# Edits to a minibinder directed at BcsD

The target is BcsD, a protein involved in bacterial cellulose biosynthesis. The site considered here consists largely of loops, bordered by helix and strand residues, and the binder is a 77-residue miniprotein. All structures and binding outcomes below are computed predictions, not measurements.

Target sequence: MKTPTPWMNDKDVQSADLTYYRRTQRQRSPQWRGFLSALLGELHSGADPEEVRNFMRQVGRRMAQATPLTKVETLEELEAAMNRVWAEMDWGWVRLNAVADGVRILHGAYPDVASGADDKIWQSAWASVLEGVYTVWLQAQGSPIDKTLRVSDSAEPLELFHGV

Starting binder sequence: RTPLPFVLALLWVARFEGNPKASRLLREGVEAAAANPGDSSPEARRYYERRIRRLGRESPEAAEAFREIAERAERLQ

Co-folded model of the target and the binder:
Amino acid sequence: MKTPTPWMNDKDVQSADLTYYRRTQRQRSPQWRGFLSALLGELHSGADPEEVRNFMRQVGRRMAQATPLTKVETLEELEAAMNRVWAEMDWGWVRLNAVADGVRILHGAYPDVASGADDKIWQSAWASVLEGVYTVWLQAQGSPIDKTLRVSDSAEPLELFHGV
Amino acid sequence: RTPLPFVLALLWVARFEGNPKASRLLREGVEAAAANPGDSSPEARRYYERRIRRLGRESPEAAEAFREIAERAERLQ
């Protein structure tokens, strides 16, 4: 039997149920779904996958720069501040967990635009966007670390790590 | 409650793992701060000041970061 990650609990499972609910409400706008699908398809057809990931990280950096957070004093306050932004954007939720060598990040209910063969492309793109967002937000709080990376195959939630 | 200055201090320790002297000075300071939360006594201030000075000889960047972290940690009192 596989053990869940140490930071997934019943509230994290509850968050997954909220993720499903939001997807059935209005998480994917008809105005943007076709355009974003075409945009990502064009990027992936014309560029090396690593170049696409780097491009998407820069998109994430711009998103974080456009939504700066005030300096806070606890990880729980930081998580709450991030979650206010995500709720307003309908980009899901985040959980932060400090460990000895960094910050583990769970992110669920991110935008989901396609199924089938495109799912891995979209998951990679959104994970890279979030890598950029969390790097900038944590650096703004004083972190010296210049990267956040996806660290597992989990898609719901995405599992990221800010650290070396 | 997880104090953000403590999390930041651990990230700085990780950042300097390639410089064992700086990493050790940072880690010892973080451990002392964790063992004595909110201690702003003259003895504690002298201890941290001496560490900051030694750290500055290894890395001025690390010393400045630790100074700011310590100041933020004091405010959590």
């Amino acid at each position: 039997m596989k053990t869940p990650t140490p930071w997934m609990n019943d509230k994290d499972v509850q968050s997954a149920d909220l993720t499903y609910y939001r997807r059935t409400q209005r998480q994917r706008s008809p105005q943007w779904r076709g355009f974003l699908s075409a945009l990502l398809g064009e990027l992936h057809s014309g560029a090396d996958p690593e170049e696409v990931r780097n491009f998407m990280r820069q998109v994430g950096r711009r998103m974080a720069q456009a939504t700066p957070l005030t300096k806070v004093e606890t990880l729980e306050e930081l998580e709450a501040a991030m979650n206010r932004v995500w709720a307003e954007m309908d980009w899901g939720w985040v959980r932060l967990n400090a460990v000895a060598d960094g910050v583990r990040i769970l992110h669920g209910a991110y935008p989901d635009v396609a199924s089938g063969a495109d799912d891995k492309i979209w998951q990679s793109a959104w994970a890279s966007v979030l890598e950029g967002v969390y790097t900038v937000w944590l650096q703004a709080q004083g972190s010296p670390i210049d990267k956040t990376l996806r660290v597992s195959d989990s898609a719901e939630p995405l599992e990221l790590f800010h650290g070396v | 409650r997880t104090p953000l200055p403590f999390v930041l201090a651990l990230l700085w320790v990780a950042r300097f793992e390639g410089n064992p002297k700086a990493s050790r000075l940072l880690r010892e300071g973080v451990e002392a701060a964790a063992a004595n939360p909110g201690d702003s006594s003259p003895e504690a201030r002298r201890y941290y000041e001496r560490r900051i000075r030694r750290l500055g000889r290894e890395s001025p960047e690390a010393a400045e970061a630790f100074r700011e972290i310590a100041e933020r940690a004091e405010r959590l009192q």

At the outset, binder T2 and L4 lie along target V72 to E76. Binder helix 1 continues past target A98 and across Q141 to I145, while binder helix 4 approaches target K71 and V72. Each variant is built on, and compared with, the current lead, which is initially the starting design.

## E68->D

Provided E68->D is present, the binder's hold on the target is predicted to stay about the same. In helix 4, binder E68 forms a salt bridge with target K71, whereas the shorter aspartate only grazes it. That bridge therefore appears dispensable here. The edit is not kept.

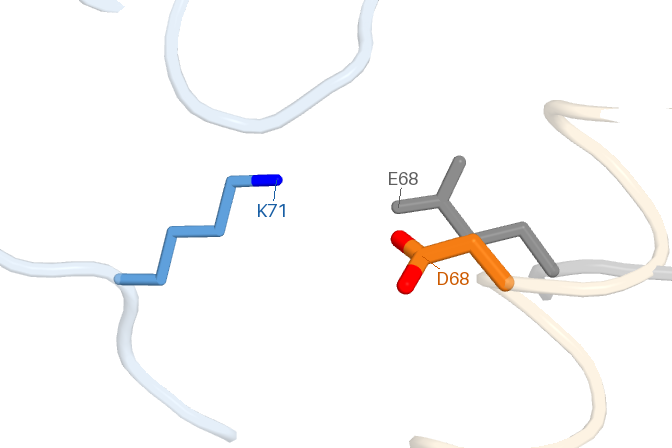
Binder E68->D beside target K71, with the old side chain in gray, the new one in orange and target residues in blue. Only one of the repeated predictions is pictured each time, with dashes for its possible hydrogen bonds; the discussion ignores those that don't recur across predictions.

## L4->I/W12->N

Following L4->I/W12->N, the binder is expected to bind about as strongly as before. In helix 1, binder I4 preserves the backbone hydrogen bond with target E73 and the packing along V72 to T74, but trades target Q141 for L75. Binder N12 lacks the tryptophan's hydrogen bond to the target G142 backbone and scarcely reaches P144. Binder L8 also leaves target Q141, and binder E68 loses its salt bridge. The contacts do not explain why these losses are tolerated. Neither edit is kept.

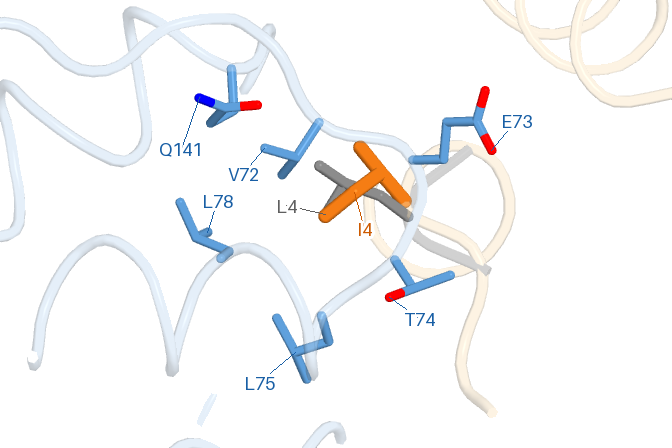
Binder L4->I among target V72, E73, T74, L75, L78 and Q141.

## P5->D/R72->K

With P5->D/R72->K introduced, predicted affinity falls sharply. In the current lead, binder P5 in helix 1 brushes target E73, and binder R72 in helix 4 hydrogen-bonds to the backbones of target V72 and Q141. The variant cannot be placed reliably, so its contacts are unknown. Aspartate might repel target E73, and lysine might fail to span the backbone groups that arginine reaches, but the effects cannot be separated. Both edits are dropped.

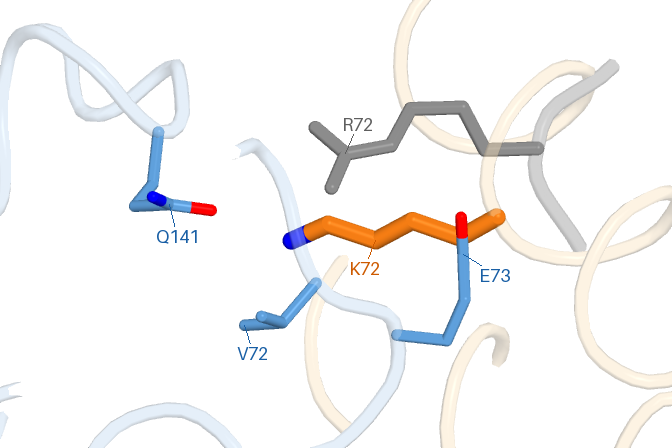
Binder R72->K, with the variant laid onto the earlier design's pose, near target V72, E73 and Q141.

## W12->V

As long as W12->V is included, the binder is predicted to underperform the current lead. Valine still rests against target P144, but its side chain cannot donate the indole's hydrogen bond to the G142 backbone. Binder E68 also loses its bridge to target K71, and binder L76 its packing against target E73. Since asparagine is tolerated here alongside L4->I, the missing hydrogen bond is probably only part of the explanation. W12 stays.

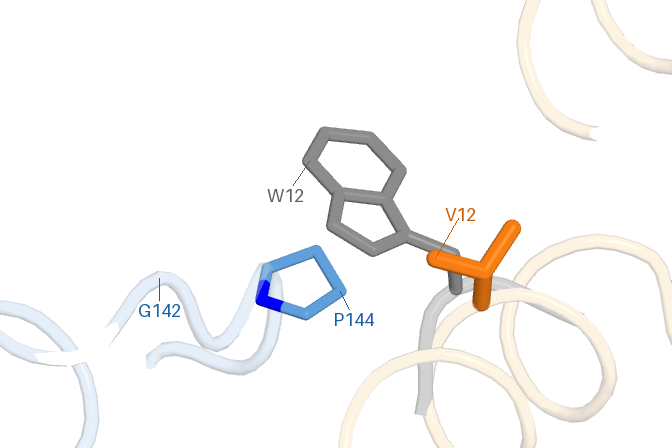
Binder W12->V next to target G142 and P144.

## N19->Q

After N19->Q, computed affinity holds. This binder position lies in the loop after helix 1, and neither amide side chain makes lasting contact with the target, consistent with a neutral result. The current lead is unchanged.

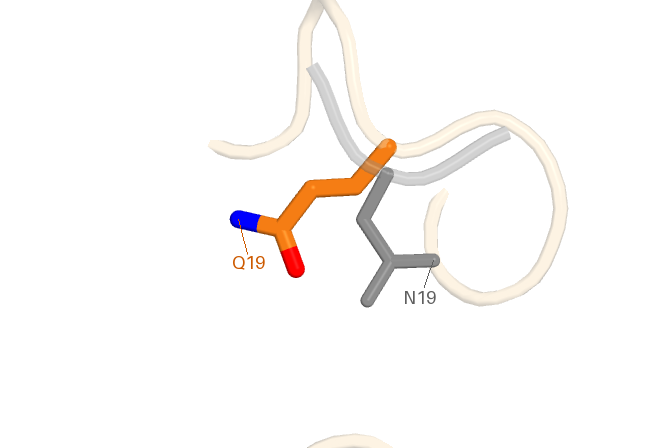
Binder N19->Q, with no target residue near enough to draw.

## A14->K/E68->D

Provided A14->K/E68->D is present, the binder's hold is predicted to tighten. In helix 1, binder A14 only skims target D101 and V164, while the longer lysine packs against D101, bringing positive charge toward an acidic loop residue. Binder D68 now maintains the salt bridge with target K71. Binder L4 gains target L78, although binder L8 loses target Q141 and binder L11 loses target G102 and H162.

Because E68->D alone is neutral, K14 is the likelier source of the gain, though the two may cooperate. Both edits are carried forward in the new current lead.

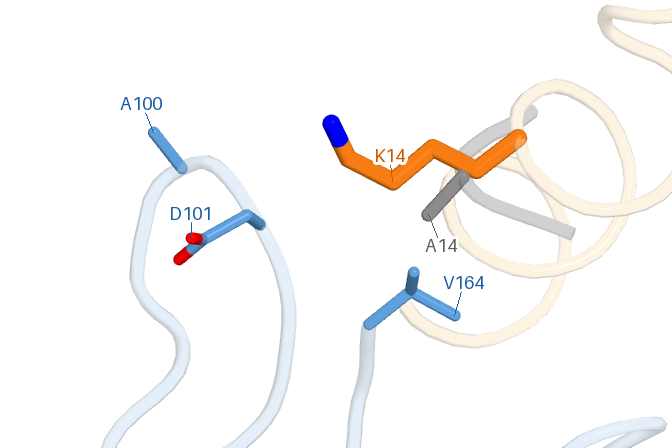
Binder A14->K near target A100, D101 and V164.

## R72->L

Following R72->L, the binder is modelled to bind far more weakly. Despite lying near the like charge of target K71, binder R72 links the backbones of target V72 and Q141. Leucine has no side-chain donors and makes no persistent contact. Binder L8 regains target Q141, but binder L4, V7 and D68 lose their contacts with target L78, A98 and K71, respectively. The arginine's hydrogen bonds thus seem to help seat the wider interface, and R72 is retained.

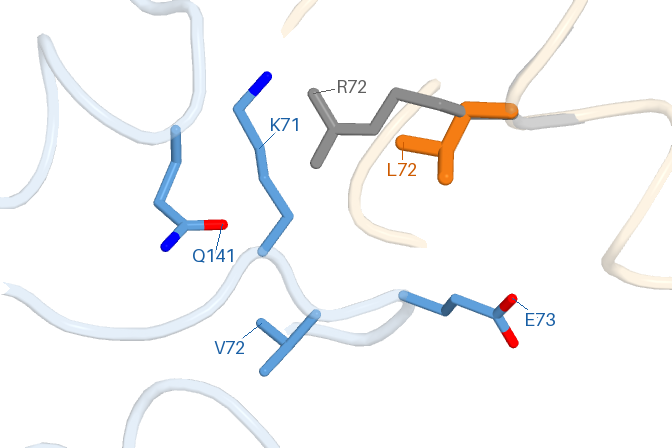
Binder R72->L with target K71, V72, E73 and Q141.

## T2->Y

With T2->Y introduced, predicted affinity drops steeply. In the N-terminal loop, binder T2 packs against target L75 and hydrogen-bonds to E76 through its hydroxyl. Tyrosine preserves the main-chain hydrogen bonds to these residues but loses both side-chain interactions. It lies instead against target A98, which binder V7 no longer covers. A small polar side chain apparently fits where a large ring competes with a neighbour. The edit is discarded.

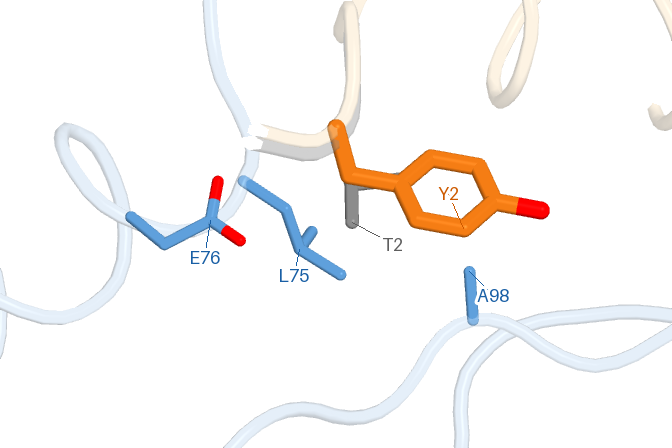
Binder T2->Y beside target L75, E76 and A98.

## R1->A/R75->S

As long as R1->A/R75->S is included, the binder is expected to trail the current lead. The backbone of binder R1 hydrogen-bonds to target E76, and binder R75 in helix 4 forms a salt bridge with target E73. The small replacements make only glancing contacts, and binder K14 loses its packing against target D101. Removing positive charge beside this acidic stretch plausibly hurts, but neither edit is tested alone. Both arginines stay.

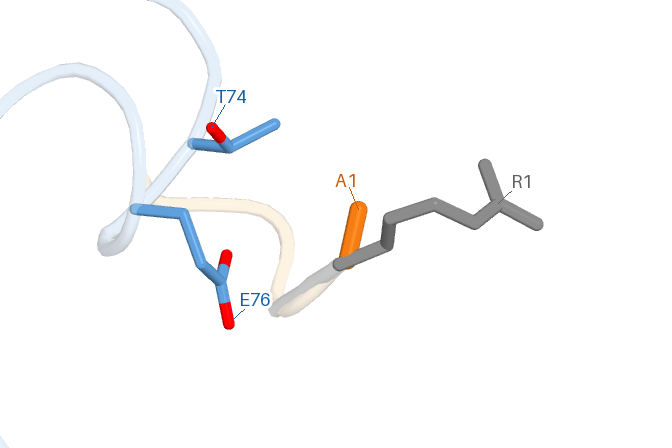
Binder R1->A near target T74 and E76.

## L11->N

As a result of L11->N, predicted affinity decreases. From the middle of binder helix 1, both side chains contact target P144 and I145, but a polar amide is probably a poorer partner for these nonpolar residues. Binder K14 and R15 also lose their packing against target D101 and P144, respectively. New packing by binder L8 on target Q141 and binder R75 on target E73 does not compensate. L11 is kept.

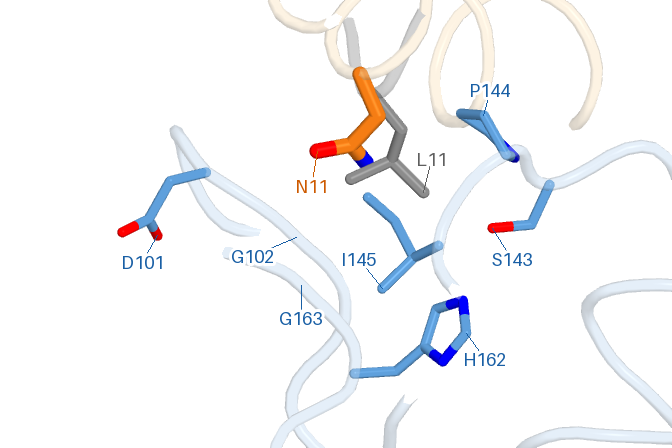
Binder L11->N amid target residues including G102, P144, I145 and H162.

## A34->R

Provided A34->R is present, the modelled hold on the target tightens. This position is in binder helix 2, where neither alanine nor arginine steadily touches the target, so the contacts do not explain the gain. An effect on the binder's own fold or charge is possible. The variant becomes the current lead.

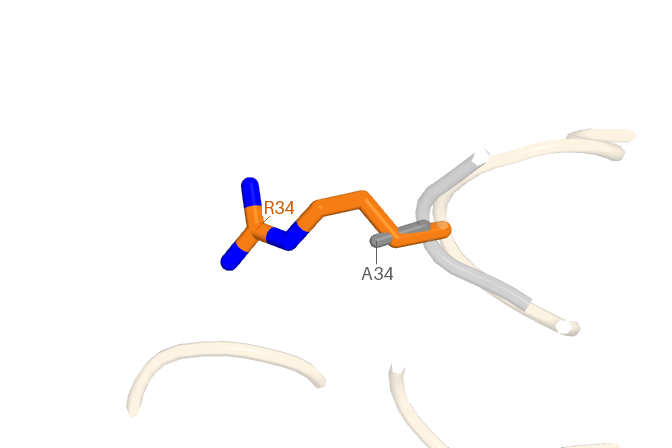
Binder A34->R, with no target residue within drawing range.

## R15->G

Following R15->G, the binder is predicted to bind much more weakly. Late in helix 1, binder R15 lies against target P144, whereas glycine gives up that packing and only grazes I145. Binder L4 loses target L78, although binder L8 and L11 regain target Q141 and H162, respectively. Glycine both removes contact surface and tends to destabilize helices, and either effect could contribute. The edit is not carried forward.

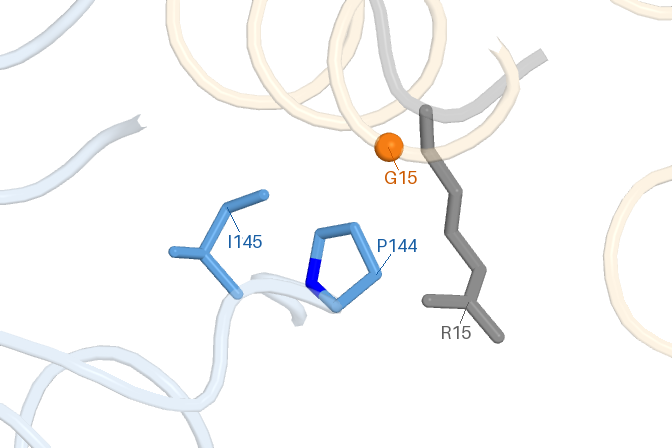
Binder R15->G next to target P144 and I145.

## W12->L/L76->Y

With W12->L/L76->Y introduced, computed affinity falls. Binder L12 keeps contact with target P144 but, like valine, cannot hydrogen-bond to G142. In the C-terminal loop, binder Y76 packs against target E73 and T74, where leucine only brushes E73. Binder L11 and R15 gain packing too, yet binder L4 loses target L78 and binder D68 its salt bridge. The result echoes W12->V, although the tyrosine's share is unknown. Neither edit is kept.

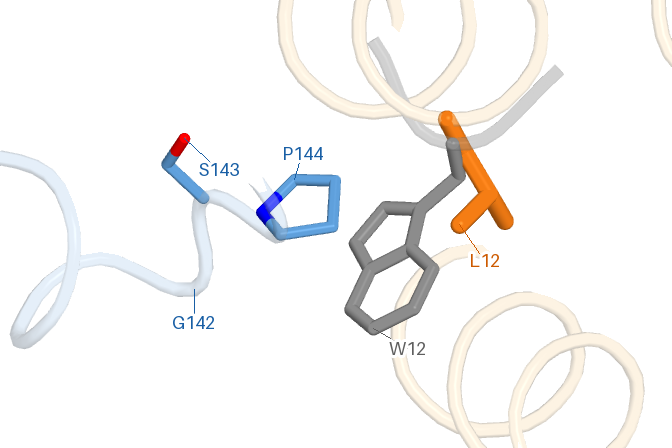
Binder W12->L against target G142, S143 and P144.

## P37->A

As long as P37->A is included, the binder is expected to track the current lead closely. Neither residue engages the target from this binder loop, and the proline's rigidity appears unnecessary. The current lead stands.

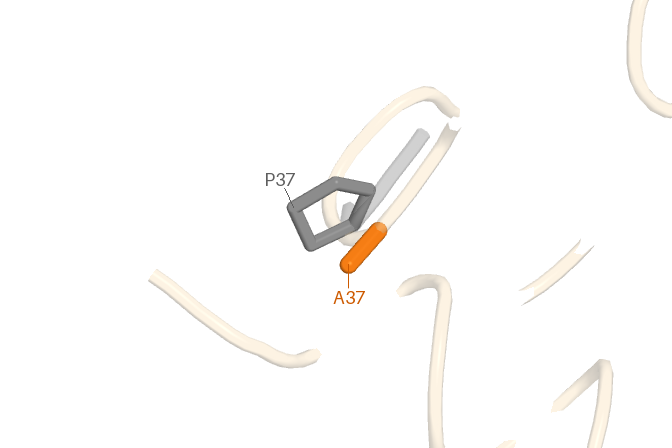
Binder P37->A, with no target residue close enough to show.

## V7->A

As a result of V7->A, predicted affinity decreases greatly. From helix 1, binder V7 packs against A98 on a target strand, which alanine hardly reaches. Binder L8 regains target Q141 without rescuing the variant. Trimming the valine probably leaves a nonpolar space underfilled, and V7 stays.

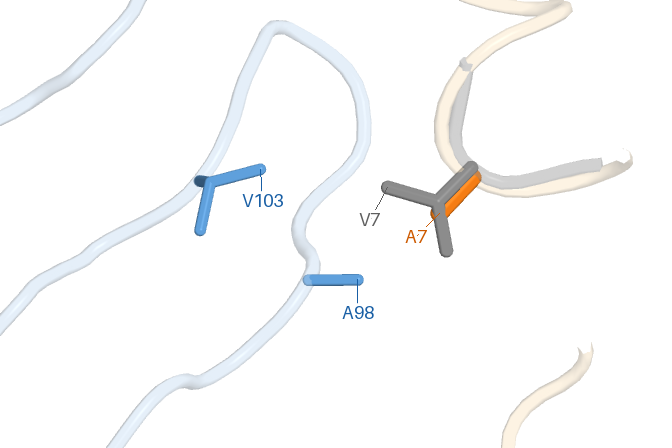
Binder V7->A facing target A98 and V103.

## V7->L/W12->N

When V7->L/W12->N is present, the binder's hold is predicted to loosen severely. In the current lead, binder V7 meets target A98, and binder W12 engages target G142 and P144. No dependable arrangement emerges for the variant. The earlier tolerance of W12->N suggests that leucine may be too bulky at binder position 7, but that earlier variant has a different background and also carries L4->I, so the cause remains open. Both edits are dropped.

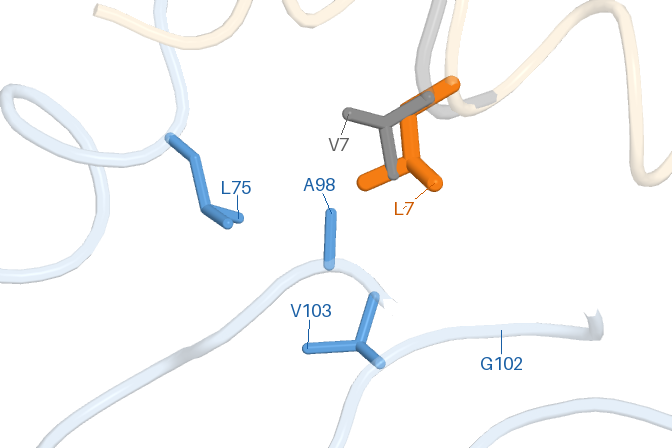
Binder V7->L with target L75, A98, G102 and V103.

## R15->T/L76->V

Following R15->T/L76->V, the binder is modelled to bind more weakly. Binder T15 still contacts target P144, and binder V76 packs against target E73, which the leucine only skims. Binder L4, however, loses target L78. The local contacts offer little explanation. Threonine's shorter reach, missing charge or lower helix propensity may matter, but neither edit is isolated, and neither is kept.

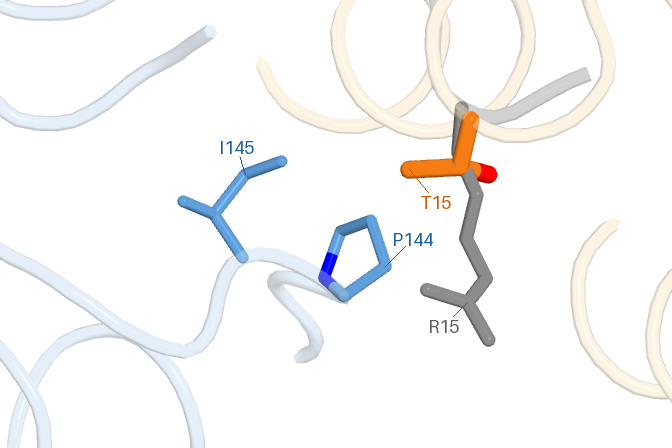
Binder R15->T beside target P144 and I145.

## The final design: A14->K/A34->R/E68->D

The best design carries A14->K/A34->R/E68->D. It is predicted to bind far better than the starting design, and its interface is modelled with confidence.

Final binder sequence: RTPLPFVLALLWVKRFEGNPKASRLLREGVEAARANPGDSSPEARRYYERRIRRLGRESPEAAEAFRDIAERAERLQ

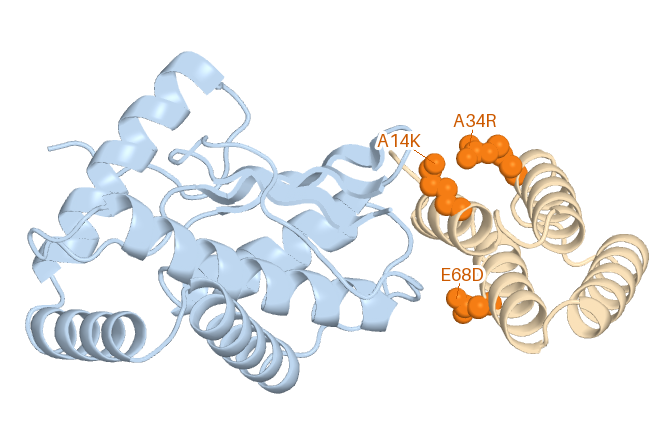
The final complex, with the target in pale blue, the binder in pale orange and side chains that differ from the start as orange spheres.

The predictions favor a binder that lays a largely nonpolar helix face across the site and secures it with hydrogen bonds to the target backbone. Binder L4 packs along target V72 to T74, binder V7 supplies a compact branched side chain for target A98, and binder L8 and L11 cover target G142 to I145. Small, hydroxyl-bearing binder T2 suits target L75 and E76, while binder R72 joins the backbones of target V72 and Q141. Around target P144, binder R15 and W12 are favored, although one paired variant tolerates losing the tryptophan.

At the rim, the predictions favor complementary charge: binder K14 near target D101, binder R75 near target E73 and, less critically, an acid at binder position 68 near target K71. They also favor binder R34, for reasons the contacts leave unclear. The binder changes they argue against most directly are a bulky ring at position 2, a smaller side chain at 7, a polar amide at 11, a small aliphatic residue at 12, glycine at 15 and a nonpolar replacement for the arginine at 72.